# Reading a nanobody interface on a DUF2190 family protein

A lone proline sits in a strand of our target, a DUF2190 family protein from Alphaproteobacteria, amid a site rich in threonines. What should a nanobody offer such a surface? Every structure and binding outcome here is computed, not measured.

The target sequence: MRNYIQKGDTLTFTSADPVTSGQGVVMNALFGIAATSAAANQPFEASVVGVFELPKVAGAIAPGAKVYWKADTANVTTTATGNKLIGAATEAAADTATTVRVRLNGSV

The starting nanobody: QVQLQESGGGLVQAGGSLRLSCAVSGIAVSKANMYWYRQAPGKQRELVAIIWSEGGTNYADSAKGRFTISRDNTKNTVYLQMDNLKPEDTAVYYCNAMRGLRKYWGQGTQVTVSS

The predicted pose of the binder on its target:
Amino acid sequence: MRNYIQKGDTLTFTSADPVTSGQGVVMNALFGIAATSAAANQPFEASVVGVFELPKVAGAIAPGAKVYWKADTANVTTTATGNKLIGAATEAAADTATTVRVRLNGSV
Amino acid sequence: QVQLQESGGGLVQAGGSLRLSCAVSGIAVSKANMYWYRQAPGKQRELVAIIWSEGGTNYADSAKGRFTISRDNTKNTVYLQMDNLKPEDTAVYYCNAMRGLRKYWGQGTQVTVSS
Repeated sequence: MRNYIQKGDTLTFTSADPVTSGQGVVMNALFGIAATSAAANQPFEASVVGVFELPKVAGAIAPGAKVYWKADTANVTTTATGNKLIGAATEAAADTATTVRVRLNGSV
Repeated sequence: QVQLQESGGGLVQAGGSLRLSCAVSGIAVSKANMYWYRQAPGKQRELVAIIWSEGGTNYADSAKGRFTISRDNTKNTVYLQMDNLKPEDTAVYYCNAMRGLRKYWGQGTQVTVSS
């Protein structure tokens, strides 16, 4: 394909702050999970699609629910206001569950 | 680097009380979910209590009404107040935090409840 570059599951970014592998990162409209660590202003790889098990806020999350990243606490929430849409829950998470399984949609 | 250090375990008589502490560095307890787990001999590690980053709490059925999780944001410390202790509460108690895909554990503190 003439205009195909790459699959787009993992992208290269830079950040003004250091990045640690496993960290959730917001890059304007995109969200990903850092696959590598990097010093400030050095390139790192992040997965922008895929299914990840991430910590959540209090409360149950229904399967298929839209979920958002709450950057200040590094948690997944169903509250849209002030948070970044990142995808949907692939399974139910009970009220007391510590994590939720999220499919990152890679969309804006 | 994130570090968790439990303290306050020991031997206590049934019906007694004990307060566990988890000193945390590298992450603000006010901006993370904090957890207490326990592991009795021959059993799997089990969740005991949660304090959510937003301040709410949840408890395992075995802990409800007897245990209270709390935090002190100025000392960056999480507590587990355990009242009306039973021999079944005998276990190593662990403090835990999760950030992104990473989990952080303390070394554990032993709680022994005698009859």

Numbering runs sequentially along each chain, without an antibody scheme. Each round alters the baseline, meaning the best binder so far.

## Met98 to Arg

The binder's Met98, in CDR3, rests against the target's Leu54, Pro55 and Thr99. Is arginine here favourable or unfavourable?

Unfavourable, the prediction says, so the baseline stays. No reliable pose emerges, leaving no contacts to explain why arginine fares poorly in this setting.

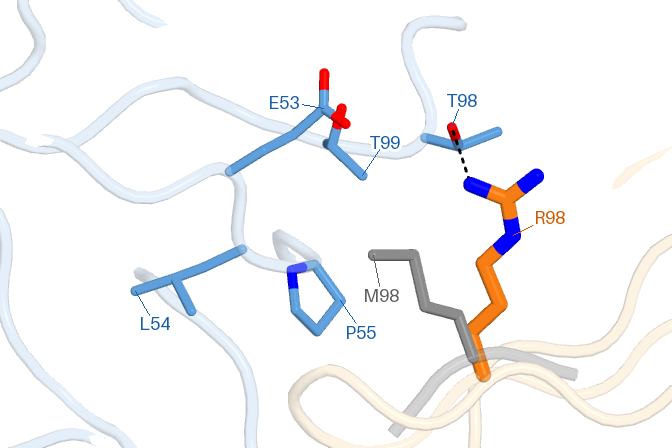
Met98 to Arg near target Leu54, Pro55 and Thr99, with the old side chain gray, the new one orange and target residues blue. Here and below, any dashes link polar atoms that lie close in one sampled model; the description keeps to bonds found in a majority of the models.

## Leu101 to Ile

Leu101, in CDR3, touches target Gly22, Ile33 and Phe52, and shares a backbone hydrogen bond with Gly22. With isoleucine, does predicted binding go down?

No, it goes up, and Ile101 enters the baseline. It keeps the same contacts, while binder Asn58 loses a hydrogen bond to target Asp95. The contacts do not explain the gain.

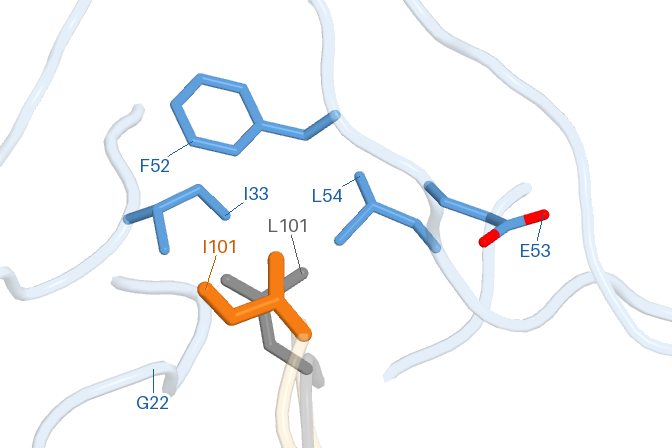
Leu101 to Ile beside target Gly22, Ile33 and Phe52.

## Trp52 to Asp, Asn58 to Arg, Met98 to Arg

In CDR2, Trp52 lies against target Val57 and Ala58, and Asn58 against Thr96. Met98 still meets target Leu54, Pro55 and Thr99. Do these substitutions improve binding, or are they a liability?

They improve predicted binding, and all three carry forward. Asp52 keeps both neighbours and hydrogen-bonds to the backbone of Ala58. Arg58 reaches target Ala58 and Gly59 and forms a salt bridge with Asp95, while Arg98 retains only Pro55.

The pose shifts: binder Lys31 pairs with target Asp72, Glu54 meets target Val57, and Leu47 moves from target Thr98 to Thr96. Binder Tyr35 and Ile101 lose hydrogen bonds to the target backbone. The new charge pairs plausibly outweigh those losses, but no single substitution can take the credit.

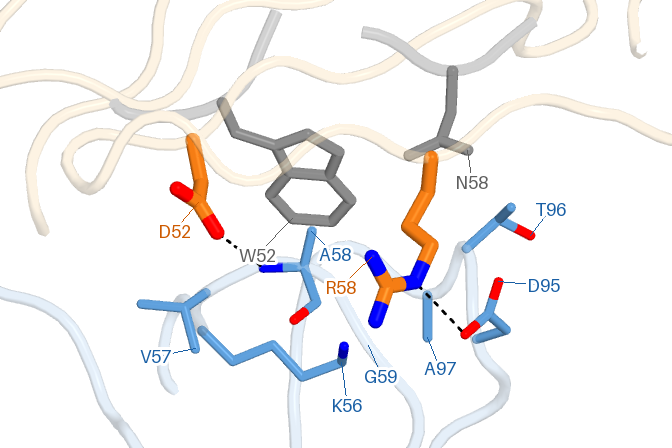
Trp52 to Asp and Asn58 to Arg near target Val57, Ala58, Gly59 and Asp95.

## Ile50 to Val

Ile50, in CDR2, leans on target Thr96. Is trimming it to valine favourable or unfavourable?

It is predicted to be unfavourable, and Ile50 stays. Valine only grazes target Ala58, although binder Ser53 gains a hydrogen bond to target Thr73. One carbon shorter, it probably cannot reach Thr96.

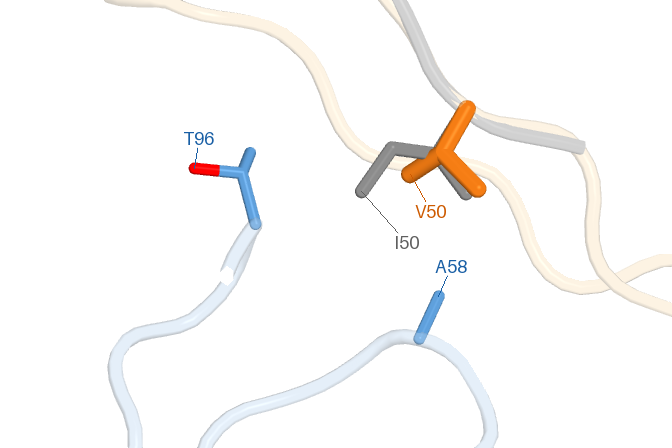
Ile50 to Val with target Ala58 and Thr96.

## Tyr35 to Asp, Ser53 to Asn, Arg99 to Lys

Tyr35 in CDR1 contacts target Thr98. Ser53 in CDR2 touches target Thr73 and hydrogen-bonds to Asn75, and Arg99 in CDR3 bonds to the backbone of target Asp72. After these substitutions, does predicted binding fall?

Yes, steeply, and the baseline stands. There is no dependable pose to inspect. Losing aromatic packing while disturbing hydrogen bonds could be responsible, but we cannot separate the effects.

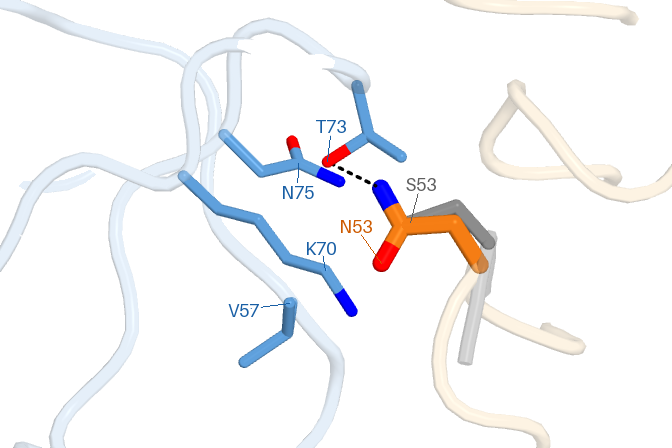
Ser53 to Asn near target Thr73 and Asn75.

## Ser53 to Leu, Tyr59 to Lys, Gly100 to Thr

Ser53 engages target Thr73 and Asn75. Tyr59 in CDR2 just brushes target Thr96, as Gly100 in CDR3 does Pro55 and Ala74. Is this set an improvement or a liability?

A serious liability in the prediction, so none is kept. The binder sits differently: Leu53 touches target Thr73 and Ala74 without the Asn75 bond, and Lys59 finds no lasting partner. Thr100 meets target Gln23 and Gly24, bonding to the latter's backbone. The added bulk may force a poorer overall fit.

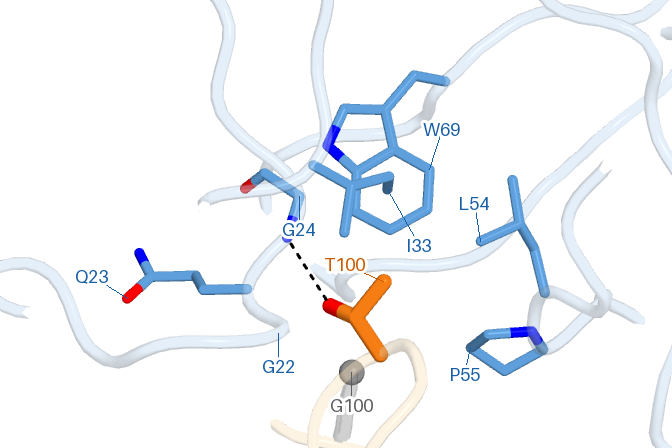
Gly100 to Thr near target Gln23, Gly24 and Pro55.

## Ser30 to Asp, Tyr35 to Arg, Ser53 to Leu

Ser30, in CDR1, scarcely reaches target Thr73. Tyr35 covers target Thr98, and Ser53 meets target Thr73 and Asn75. Is replacing all three favourable or unfavourable?

Strongly unfavourable, as computed, and the baseline holds. No trustworthy pose appears. Leucine cannot supply serine's hydrogen bond, though either new charge might also contribute.

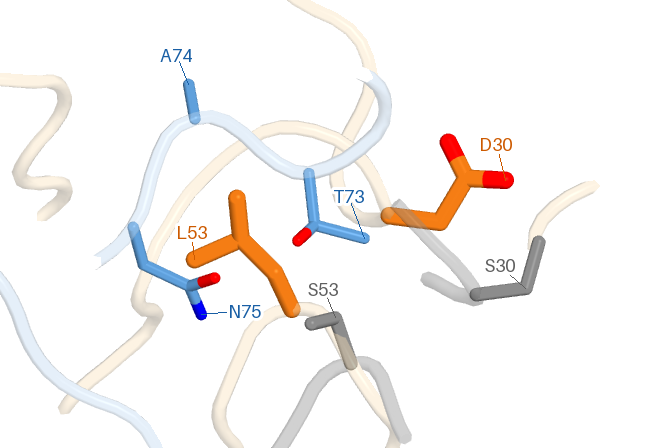
Ser53 to Leu and Ser30 to Asp near target Thr73, Ala74 and Asn75.

## Asp52 to Pro

Asp52 sits against target Val57 and Ala58 and bonds to the Ala58 backbone. With proline, does predicted binding drop?

Yes, sharply, so Asp52 stays. The binder's placement becomes uncertain. Proline's side chain cannot accept a hydrogen bond, a likely cost, and its ring may also distort CDR2.

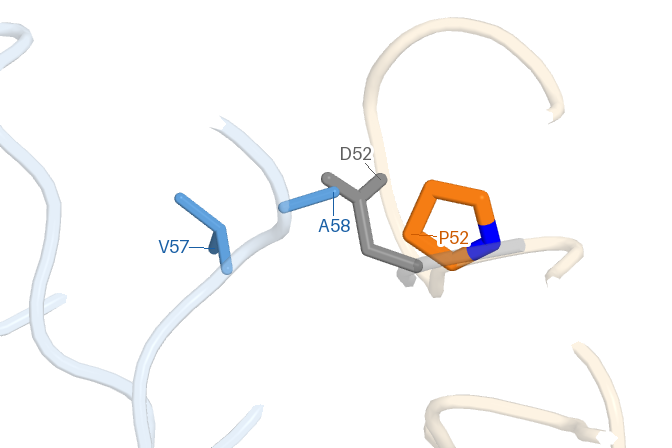
Asp52 to Pro beside target Val57 and Ala58.

## Ser53 to Phe

Ser53 touches target Thr73 and hydrogen-bonds to Asn75. Does phenylalanine improve binding, or is it a liability?

It is a predicted liability, and serine remains. The ring spreads over target Val57, Lys70, Thr73, Asn75 and Thr77. Binder Glu54 gains hydrogen bonds to target Thr77 and Thr79, and binder Lys31 meets Thr73. Yet the Asn75 bond disappears, and Ile101 leaves target Gly22. Broader contact apparently does not repay those losses.

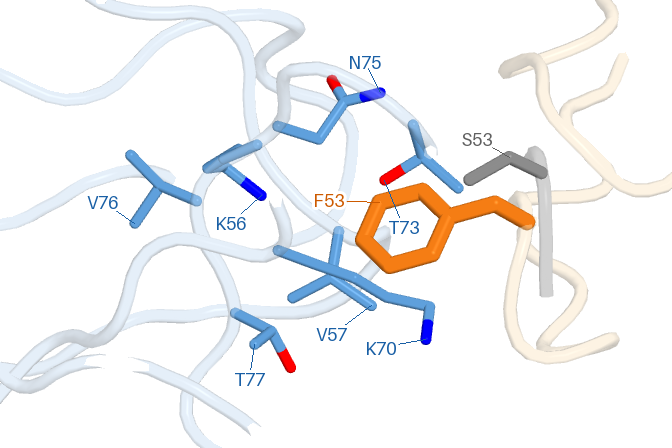
Ser53 to Phe among target Val57, Lys70, Thr73, Asn75 and Thr77.

## Asp52 to Leu

Asp52 has nonpolar target neighbours, Val57 and Ala58, and bonds to the latter's backbone. Is leucine favourable or unfavourable?

The prediction is strongly unfavourable, and we keep aspartate. No convincing pose forms. Leucine has a similar branched shape but no side-chain oxygen, which suggests that the hydrogen bond matters more than a greasy contact.

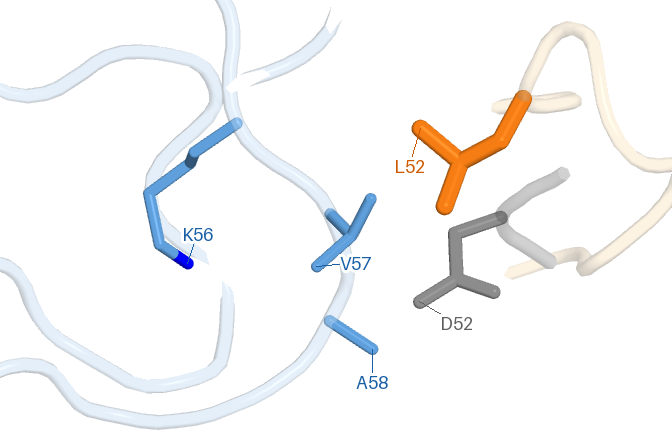
Asp52 to Leu with target Lys56, Val57 and Ala58.

## Ser53 to Phe, Arg98 to Tyr, Ile101 to Leu

Ser53 meets target Thr73 and Asn75, Arg98 rests on target Pro55, and Ile101 now lies along target Thr20, Gly22 and Gln23. Does modelled binding go down with these substitutions?

Yes, a long way, leaving the baseline unchanged. Without a reliable pose, contacts offer no explanation. Phe53 is costly alone, and the CDR3 changes may compound that.

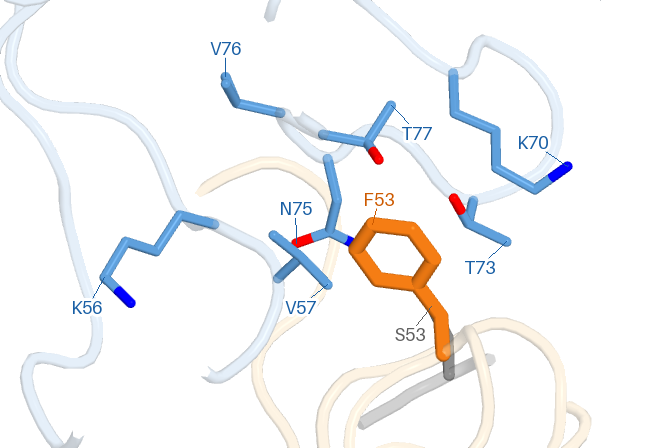
Ser53 to Phe near target Val57, Thr73 and Asn75.

## Tyr35 to Phe, Ile50 to Tyr, Tyr59 to Lys

Tyr35 contacts target Thr98, while Ile50 presses on target Thr96 and Tyr59 skims it. Does this combination help binding or hinder it?

It greatly hinders predicted binding and is dropped. Phe35 and Lys59 preserve the old contacts. Tyr50 spans target Ala58, Thr96 and Thr98 and bonds to the Ala97 backbone. Binder Arg58 gains contact with Thr96 as Leu47 loses it. Crowding is possible, but these contacts do not explain so large a fall.

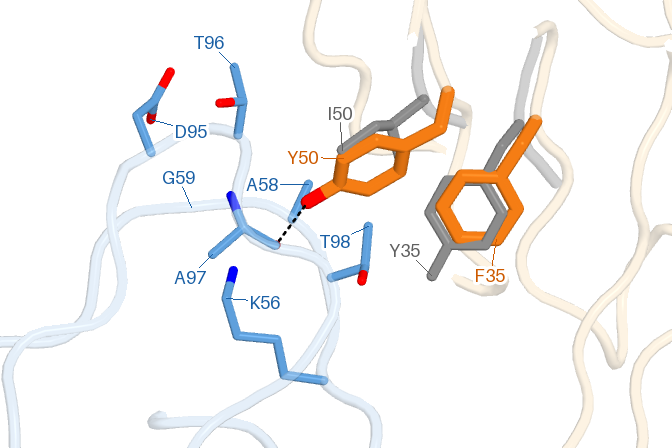
Ile50 to Tyr and Tyr35 to Phe near target Ala58, Thr96, Ala97 and Thr98.

## Ser53 to Phe, Arg58 to Ser, Arg98 to Phe

Ser53 bonds to target Asn75, Arg58 runs past target Ala58 and Gly59 to pair with Asp95, and Arg98 touches target Pro55. Are these substitutions favourable or unfavourable?

Unfavourable for computed binding, so none carries forward. Phe53 again trades the Asn75 bond for wider contact. Ser58 hydrogen-bonds to Gly59 and Asp95, Phe98 covers target Pro55 and Thr99, and binder Arg102 loses its bond to target Thr20. The missing salt bridge may matter, but Phe53 could account for the decline by itself.

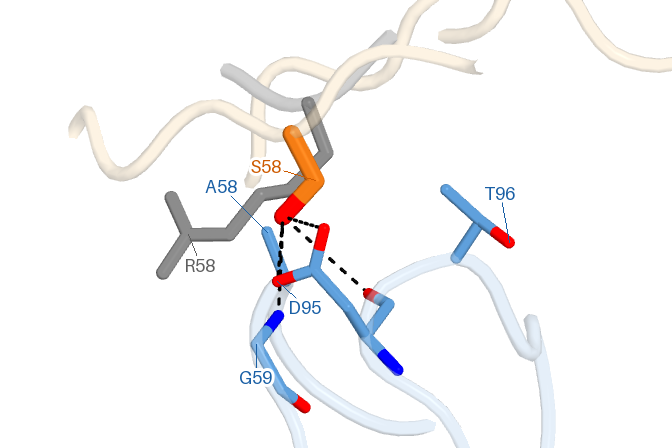
Arg58 to Ser near target Ala58, Gly59 and Asp95.

## Tyr35 to Arg

Tyr35 lies against target Thr98. With arginine there, does predicted binding weaken?

Yes, severely, and tyrosine stays. The pose is too uncertain to read. A flexible, charged chain is probably a poor replacement for a ring against threonine.

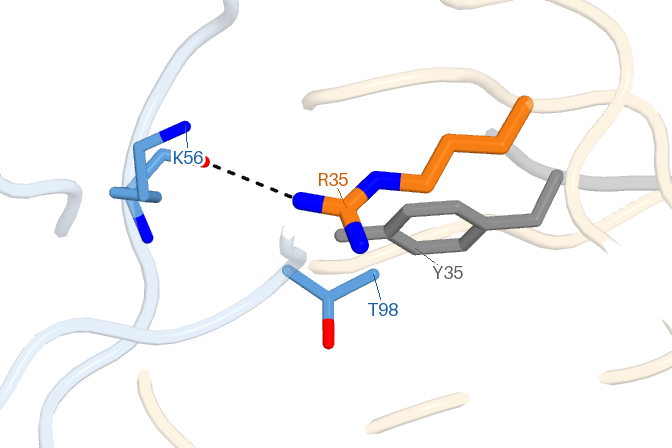
Tyr35 to Arg with target Lys56 and Thr98.

## Ile101 to Phe

Ile101 contacts target Thr20, Gly22 and Gln23. Is phenylalanine an improvement or a liability?

A liability, as modelled, so isoleucine remains. The ring keeps Gly22 but turns toward target Glu53, Leu54 and Pro55. Binder Arg98 leaves Pro55 and bonds to target Thr98, and Lys31 loses its salt bridge to target Asp72. The larger side chain seems to displace its neighbour.

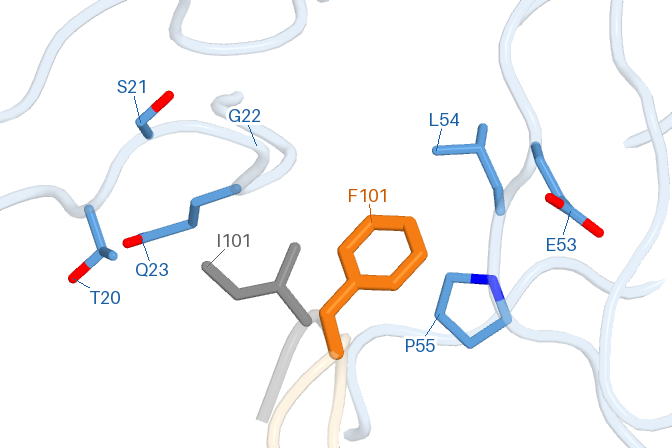
Ile101 to Phe near target Gly22, Glu53, Leu54 and Pro55.

## Ser53 to Tyr

Ser53 sits by target Thr73, bonded to Asn75. Is tyrosine, which also carries a hydroxyl, favourable or unfavourable?

It is predicted to be strongly unfavourable, and serine stays. Tyrosine touches target Val57, Lys70, Thr73 and Asn75, and binder Gly100 gains a backbone hydrogen bond with target Ala74. The Asn75 bond is lost, presumably because the hydroxyl now lies too far out.

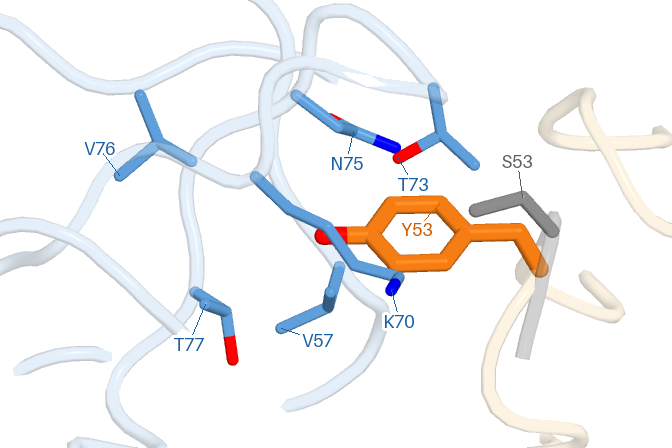
Ser53 to Tyr among target Val57, Lys70, Thr73 and Asn75.

## What does this target want?

The best design comes from the third round and carries Trp52 to Asp, Asn58 to Arg, Met98 to Arg and Leu101 to Ile. Its predicted binding is far better than the starting nanobody's, with moderate confidence in the modelled interface.

Its sequence: QVQLQESGGGLVQAGGSLRLSCAVSGIAVSKANMYWYRQAPGKQRELVAIIDSEGGTRYADSAKGRFTISRDNTKNTVYLQMDNLKPEDTAVYYCNARRGIRKYWGQGTQVTVSS

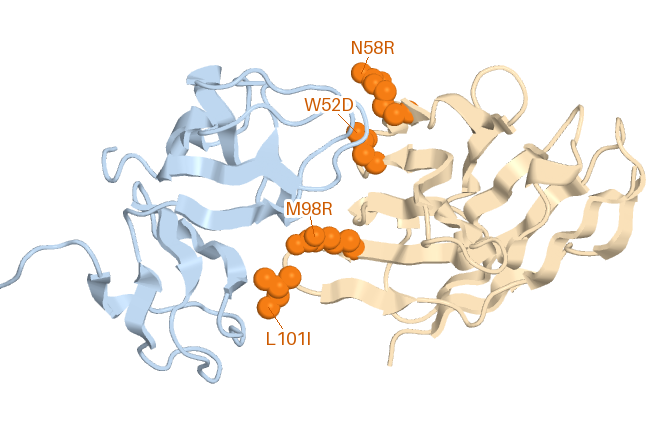
The final complex, with the target pale blue, the binder pale orange and side chains that differ from the start as orange spheres.

The predictions favour compact polar side chains in CDR2: Asp52 bonding to the target's Ala58 backbone, and Ser53 to its Asn75, which binder Asn33 also engages. Around them, the best design pairs Arg58 and Lys31 with target Asp95 and Asp72, though neither salt bridge is tested alone.

For packing, they favour Tyr35 on target Thr98, Ile50 on target Thr96, and Ile101 beside target Gly22. Arg98 on target Pro55 belongs to the favoured combination, yet is unfavourable alone in the starting design.

They argue against nonpolar replacements at binder position 52, large rings at 53 or 101, charge at 35 and shortening at 50. On this surface, keeping a well-placed hydrogen bond is expected to do more for binding than adding bulk.